The target is dTDP-4-dehydrorhamnose 3,5-epimerase from Cytophagales: MKKLDSFPGGAFLFESHHFEDERGIFLKVFNTDNSFLNDYTVRQINYVTSVEKHTLRGLHYQRDTNAESKIFRVISGAAQVAFVDVRTDSPTYLQASTVVLDNPKRAVAIPRGFATGYLTLTAHTVMLYLADNDYNVGAEAGLLWNDPKLNINWQIKNPILSEKDKGWSIVSN

The starting binder is an antibody Fv: VH: EVQLQESGAELMKPGASVKISCKATGYIITEYYTEWIKQRPGHSLEWIGEIFLKFDEIYYNEKVKGKVTFTADASSNTAYMQLSSLTSEDSAVYYCARDKRTIDYWGQGTTLTVSS VL: DIELTQSPATLSVTPGDSVSLSCRASQSVYYNLHWYQQKSHESPRLLIKYVSSLESGIPSRFSGSGSGTDFTLSINSVETEDFGVYFCQQPENKTLTFGGGTKLDIK

Modelled complex:
């Protein structure tokens, strides 16, 4: 495992162990042995497909003790992942970062206390993500994807979103 | 720094075609949407459509389908709108504008007059 | 297409007056509502984005409010440079639409 980049608030991009021969690629999606993920307790593994390119999901987080750390990996296709620090005591509070995942050998690890989302850049994009806490509908919260205070530099302006994701409140009025 | 420079005023006869240019300075035109907007004298702004070549996206307002064609040339950093089969209804000021999150910069406008 | 209805069509005021301009959408546009100013013989200029966020360089006497379908642009103490036409605009459903405009005239 090799750390490739770091982002404000503690998120980081990494390359997983992989081996390639004439048959294809072997990829360690997750491991704890000799890994900076050795303390990560997997509670969920989610497989998400998006039929259309430019599908946007997020921004989502869970409140307080239900907060979750996530690891995103694009298995097929490409996505621009965004993450925003929502820890009110953090020196990086409301700072947003993005990273493009277009290679299944790479993943982004995002700490607890971040709102997360992604924009697909190809049709039939497959995202796999891990979470270290359980889903709790009562703790679910979100940020508006295009909130001007977050100033996220999304690659396109009219993504496909659910009604729920269009309806999150803005941070400023 | 950021500027959009449109081609000059055009006086045209009915049935002709015209091509309006929009040269971008201070940014790479293929990295943004270029919006085209019509304004007839005393009327509101009417969206014609948009082009974003990074993802091969071209969208036309259904009201102008078959009337307009958008192109862009990355080497000259210029977007184009061609209007065909001109009528007096096409007499207006035509704006190009930059968009990615909001329409933040506008060209100076191109006045098209179609006299019958 | 989402229709935007602006009212009043014309508003005549004396400099120093405070005014409110209305924009109503035919269906919810959430917070995706922007305001532009067009002075005589000029291109439009972005004033307010996402209902209430002032564009850089816009005087603080301008403000915006609302959500969903009902939106308001307010000008506290109108100045002579503020006369012109004001348009609301929305980008939802891949079709950009503008309101009909409100002309702010000197009384």
């Amino acid at each position: 495992m090799k750390k490739l980049d770091s982002f404000p608030g503690g998120a980081f991009l990494f390359e997983s162990h992989h081996f390639e021969d004439e048959r294809g690629i072997f990829l360690k999606v997750f491991n704890t042995d000799n890994s900076f993920l050795n303390d990560y307790t997997v509670r969920q593994i989610n497989y998400v497909t998006s039929v259309e390119k430019h599908t946007l999901r997020g921004l989502h987080y869970q409140r307080d003790t239900n907060a979750e750390s996530k690891i995103f990996r694009v298995i097929s296709g490409a996505a621009q992942v965004a993450f925003v620090d929502v820890r009110t005591d953090s020196p990086t509070y409301l700072q947003a970062s993005t990273v493009v995942l277009d290679n299944p050998k790479r993943a982004v690890a995002i700490p607890r206390g971040f709102a997360t989302g992604y924009l697909t850049l190809t049709a039939h994009t497959v995202m796999l993500y891990l979470a270290d806490n359980d889903y709790n509908v009562g703790a679910e919260a979100g940020l508006l994807w295009n909130d001007p205070k977050l100033n996220i530099n999304w690659q396109i302006k009219n993504p496909i979103l659910s009604e729920k994701d269009k309806g999150w409140s803005i941070v400023s009025n | 720094e950021v500027q959009l420079q449109e081609s000059g005023a055009e006086l045209m006869k009915p049935g002709a075609s015209v091509k309006i240019s929009c040269k971008a300075t201070g940014y790479i035109i293929t990295e943004y949407y270029t919006e085209w907007i019509k304004q007839r004298p005393g009327h509101s702004l009417e969206w014609i459509g948009e082009i974003f070549l990074k993802f091969d996206e071209i969208y036309y307002n259904e009201k102008v389908k078959g009337k307009v064609t958008f192109t862009a040339d990355a080497s000259s950093n210029t977007a184009y709108m061609q209007l065909s089969s001109l009528t007096s209804e096409d007499s207006a000021v035509y704006y190009c504008a930059r968009d990615k999150r909001t329409i933040d910069y506008w060209g100076q406008g191109t006045t098209l007059t179609v006299s019958s | 297409d989402i229709e935007l209805t602006q009212s009043p069509a014309t508003l005549s005021v004396t400099p120093g007056d405070s005014v409110s301009l209305s924009c109503r959408a035919s269906q919810s546009v959430y917070y995706n509502l922007h305001w532009y100013q067009q002075k005589s013989h000029e291109s439009p200029r972005l004033l307010i984005k996402y209902v209430s966020s002032l564009e850089s360089g816009i005087p603080s006497r301008f403000s915006g409010s609302g959500s969903g379908t009902d939106f308001t642009l307010s000008i506290n103490s109108v100045e002579t440079e503020d006369f012109g036409v004001y348009f609301c605009q929305q980008p939802e459903n891949k079709t950009l639409t503008f309101g009909g405009g409100t002309k702010l005239d000197i009384k």

Binder residues carry H: for the heavy chain or L: for the light chain and are numbered sequentially along each chain; target residues have no prefix. All structures and binding effects here are computed predictions, and none is an experimental finding.

The site consists mostly of target loops, with H54 on a strand and E163 and K166 in a helical segment. In the starting model, K157 forms salt bridges with H:E35, H:E50 and H:D99, while heavy-chain aromatic rings cover I156. The light chain lies against L144, N146, P148, I170 and the helix. Each variant is built on the best design so far, the incumbent, and compared with it.

The first change, L:N32Y, replaces a CDR-L1 asparagine that hydrogen-bonds to N146. Here is what it does to this binder: it lowers predicted affinity. The variant has no reliable modelled pose, so its contacts are unknown. One possibility is that a tyrosine ring is too bulky for the space.

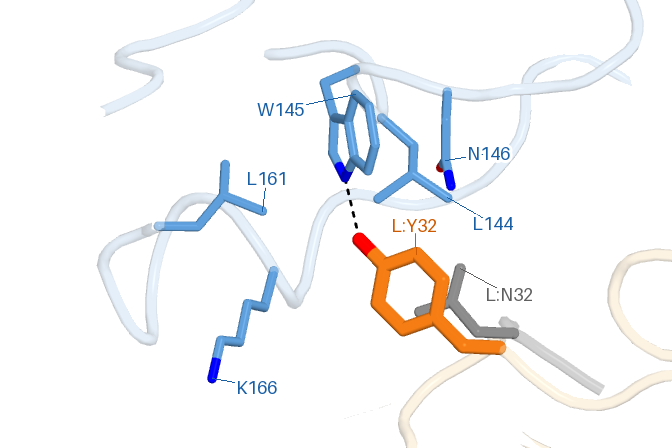
L:N32Y beside target W145, N146 and K166, with the old side chain gray, the new one orange and target residues blue. Throughout, dashed lines are the polar contacts of just the one model drawn; some don't hold up in repeat predictions, and the text doesn't count them.

L:Y50M replaces a CDR-L2 tyrosine resting on N146 and P148. Swapping it in is predicted to leave a stronger binder, which becomes the incumbent. Methionine keeps the same partners and L:K49 now reaches P148, although H:F52 leaves I156 and L:E92 loses its salt bridge with K166. This patch apparently does not require a ring, and a slimmer side chain may fit it more easily.

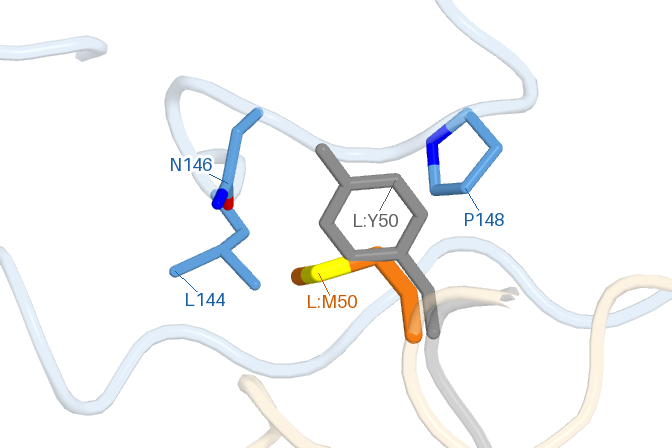
L:Y50M with target L144, N146 and P148.

L:Y30E changes the CDR-L1 tyrosine that hydrogen-bonds to E163 and lies against K166. This variant's predicted engagement with the target fades sharply, and no dependable pose emerges. Glutamate offers neither a ring to cover the lysine's hydrocarbon stem nor a hydroxyl to donate to E163, which probably explains the loss. Repulsion from E163 may add to it.

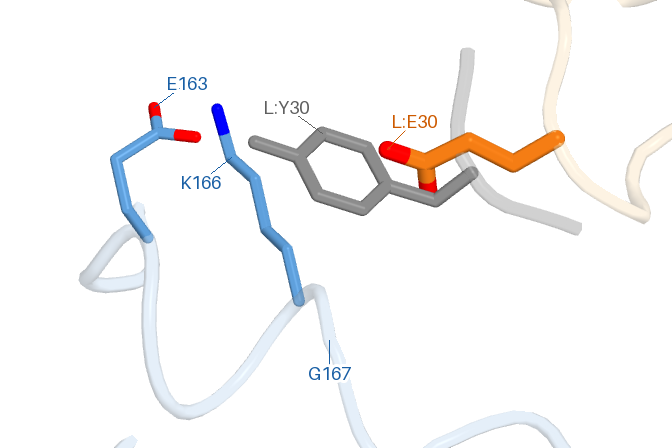
L:Y30E with target E163, K166 and G167.

The next variant combines H:E35D, L:Y30V, L:P91L and L:K94R. Beforehand, H:E35 in CDR-H1 pairs with K157 and L:Y30 holds E163 and K166; in CDR-L3, L:P91 grazes N158 and L:K94 rests against it. The binder bearing these changes is predicted to stick worse than the incumbent.

H:D35 keeps the salt bridge, and L:L91 meets K157 while its backbone bonds to N158. However, L:V30 only brushes K166, L:R94 scarcely reaches N158, and L:N32 loses its bond to N146. In CDR-H2, contacts form with I156 and K53 as one with Q155 goes. Losing the tyrosine is a plausible cause, though no change is isolated.

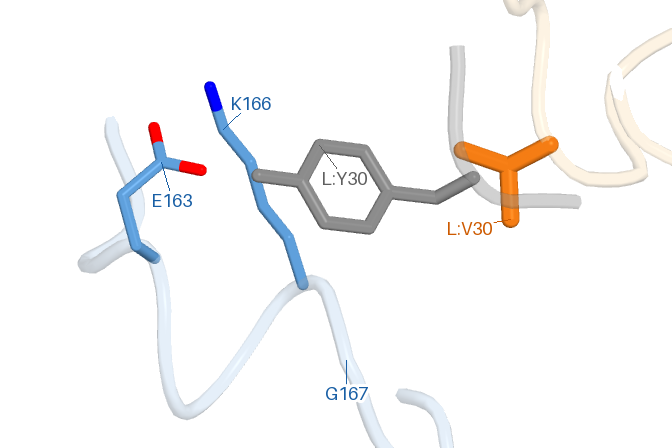
L:Y30V with target E163, K166 and G167.

H:Y33F removes the hydroxyl from a CDR-H1 ring lying on K157, while L:Y30R replaces the partner of E163 and K166. Together they greatly lower predicted affinity, and the model cannot place the binder with confidence. Either could be responsible, but variants with acidic, branched and basic replacements for L:Y30 have now all fared worse, suggesting that the tyrosine itself matters.

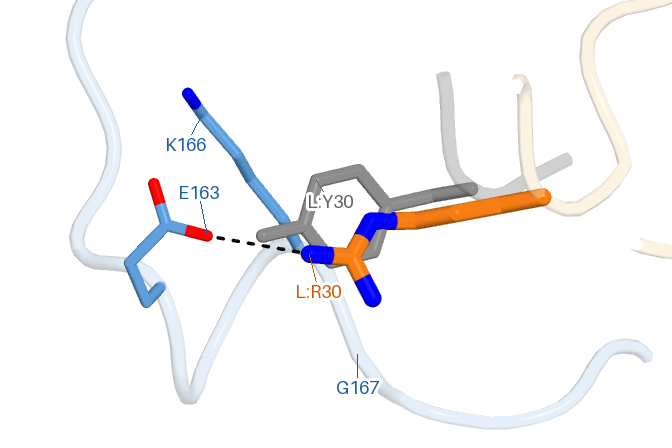
L:Y30R with target E163, K166 and G167.

H:R101Q changes a CDR-H3 arginine that hydrogen-bonds to N151 and the backbone of I152. It comes with L:N93T, at a CDR-L3 position with no lasting target contact. Swapping in the pair is expected to strengthen binding, and both are carried forward.

H:Q101 sits against W145 and bonds to the backbone of I156, while L:T93 grazes N158. Elsewhere, H:Y33 bonds to the backbone of K157, H:K100 bonds to N153, and L:E92 regains K166. The shorter, neutral glutamine may let CDR-H3 settle against this target loop, though the credit cannot be divided between the changes.

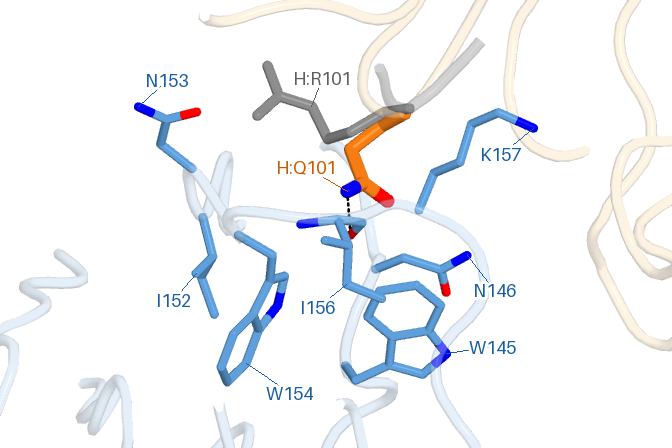
H:R101Q with target W145, I152, N153 and I156.

H:E57D shortens a CDR-H2 glutamate that forms a salt bridge with K53 in the incumbent. Predicted engagement remains about steady, so the incumbent stays. The aspartate loses that bridge and only skims H54, suggesting that the bridge contributes little here.

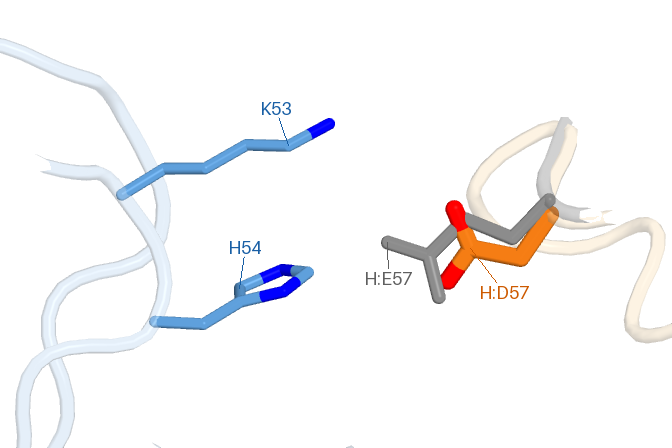
H:E57D with target K53 and H54.

H:E57D now comes with L:Y31N, altering both the partner of K53 and a CDR-L1 tyrosine that covers L144 and I170. The binder bearing both is predicted to stick far worse than the incumbent. Neither new residue holds a steady contact, and L:N32 loses its bond to N146. Since H:E57D alone is roughly neutral, the likely cost in this setting is uncovering the hydrophobic L144 and I170.

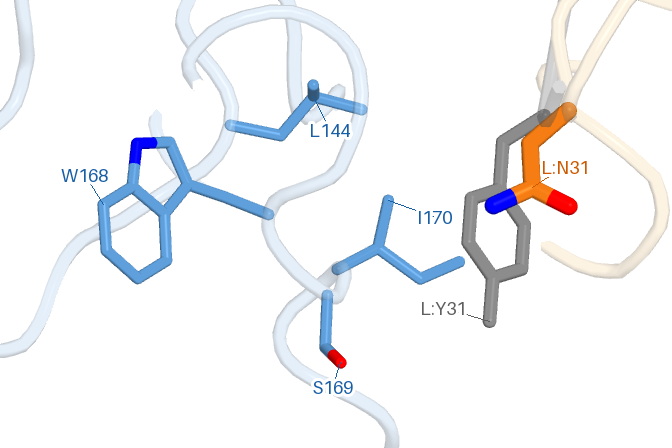
L:Y31N with target L144, W168 and I170.

L:Y31K replaces that same ring on L144 and I170, while L:M50Y restores tyrosine where methionine meets N146 and P148. The effect on this binder is a large drop in predicted affinity. L:Y50 keeps the methionine's partners, but L:K31 hardly reaches I170. Lost hydrophobic packing and the reversal of an earlier gain may both contribute.

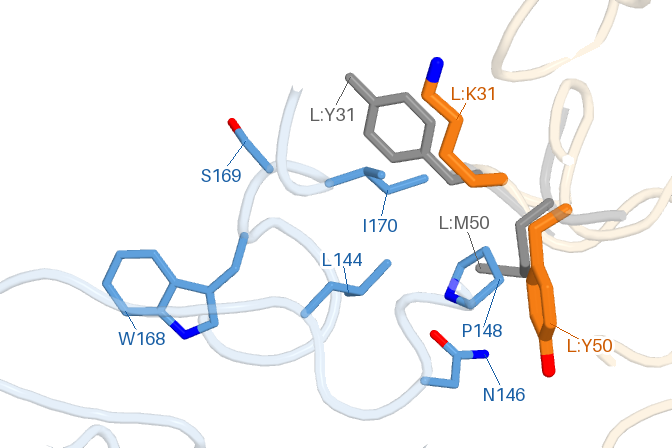
L:M50Y and L:Y31K with target L144, N146, P148 and I170.

Another variant joins H:E57D, L:Y31N, L:M50Y and L:S53G. In the incumbent, H:E57 pairs with K53, L:Y31 covers L144 and I170, L:M50 meets N146 and P148, and L:S53 in CDR-L2 also touches P148. Swapping in this set leaves a stronger predicted binder, and all four changes enter the incumbent.

This time H:D57 reaches K53 and L:N31 rests on L144. L:Y50 retains N146 and P148, while L:G53 only grazes P148. H:F55 moves from Q155 to L121 and bonds through its backbone to K53, and H:K54 bonds to Q155. The hydrogen bonds from H:Y33 to K157 and from H:K100 to N153 disappear.

Three of these changes have appeared in much poorer variants, so context evidently matters. Glycine, the only newcomer, may give the binder room to reseat, but it is not tested alone.

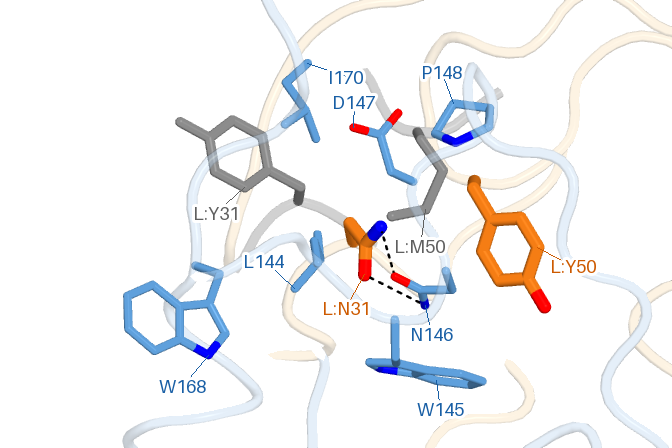
L:M50Y and L:Y31N with target L144, N146, P148 and I170.

L:E92D shortens the CDR-L3 glutamate paired with K166. Engagement is predicted to fade, and the change is dropped. The aspartate loses the salt bridge and merely brushes N158. L:N32 trades the backbone of K157 for N146, and L:P91 and L:L96 come away from K157. The charge is unchanged, so glutamate's extra reach is probably what counts.

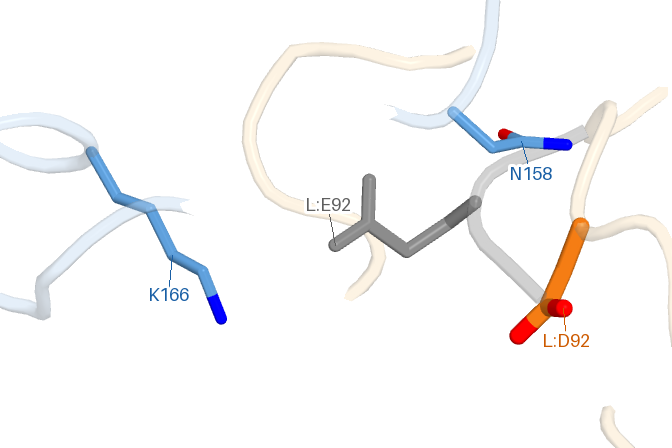
L:E92D with target N158 and K166.

L:N32S replaces the asparagine that now bonds to the backbone of K157. The binder bearing it is expected to stick about as well as the incumbent, which is retained. Serine makes only glancing contact with N146, and L:P91 loses its backbone bond to N158. The contacts do not explain why these losses cost so little.

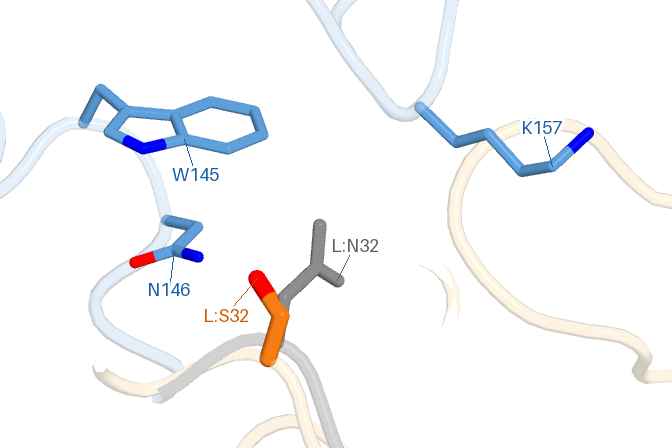
L:N32S with target W145, N146 and K157.

H:Y33H and H:F55W change two rings. H:Y33 lies on I156 and K157, while H:F55 sits among H54, L121 and I156 with its backbone bonded to K53. The pair lowers predicted affinity steeply.

Histidine barely reaches Q155, I156 and K157. Tryptophan meets A78, V100, L121 and T122 and bonds to Q155, but leaves I156. H:D57 gains a bond to H54, whereas H:K54 loses Q155, H:K100 loses a backbone bond with K157, and L:N31 leaves L144. The new contacts probably cannot repay the loosened hold on I156 and K157, though neither change can be singled out.

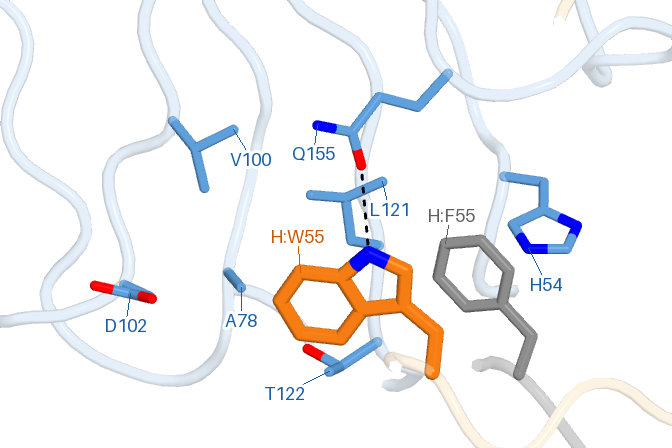
H:F55W with target H54, A78, V100, L121, T122 and Q155.

H:T102A alters a CDR-H3 threonine with no steady target contact, and L:Y50N replaces the ring on N146 and P148. Swapping them in yields a stronger predicted binder, and both are kept. The alanine still has no steady partner, and the asparagine retains N146 and P148. This echoes the gain with methionine, another residue slimmer than tyrosine, but the contacts do not explain it, and H:A102 could act indirectly.

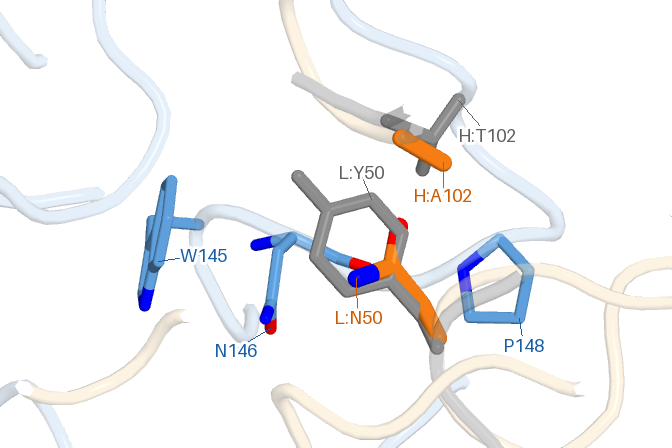
L:Y50N and H:T102A with target W145, N146 and P148.

That variant is the best overall and is predicted to bind far better than the start. It carries H:E57D, H:R101Q, H:T102A, L:Y31N, L:Y50N, L:S53G and L:N93T.

Its sequence is: VH: EVQLQESGAELMKPGASVKISCKATGYIITEYYTEWIKQRPGHSLEWIGEIFLKFDDIYYNEKVKGKVTFTADASSNTAYMQLSSLTSEDSAVYYCARDKQAIDYWGQGTTLTVSS VL: DIELTQSPATLSVTPGDSVSLSCRASQSVYNNLHWYQQKSHESPRLLIKNVSGLESGIPSRFSGSGSGTDFTLSINSVETEDFGVYFCQQPETKTLTFGGGTKLDIK

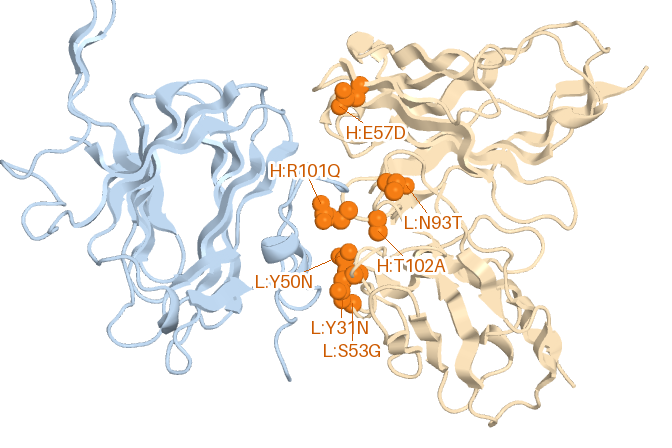
The whole final complex, with the target pale blue, the binder pale orange and side chains that differ from the start as orange spheres.

The predictions favor a binder built around I156 and K157. The acidic H:E35, H:E50 and H:D99 meet the lysine's charge, L:P91 and L:L96 flank it, and the rings of H:Y33, H:F52 and H:F55 cover I156. A neutral amide at H:101 suits the backbone of the same loop. At the helix, the models prefer tyrosine at L:30 for E163 and K166, and a full-length glutamate at L:92 for K166.

Beside N146 and P148, the favored designs have methionine or asparagine at L:50 and a small polar residue at L:32, while H:57 accepts either acid. The predictions argue against a bulky ring at L:32, replacing L:Y30, shortening L:E92, or combining H:Y33H with H:F55W. They support giving up the ring at L:31 only in the combination that includes L:S53G, where contact with L144 survives, so those changes are best carried together.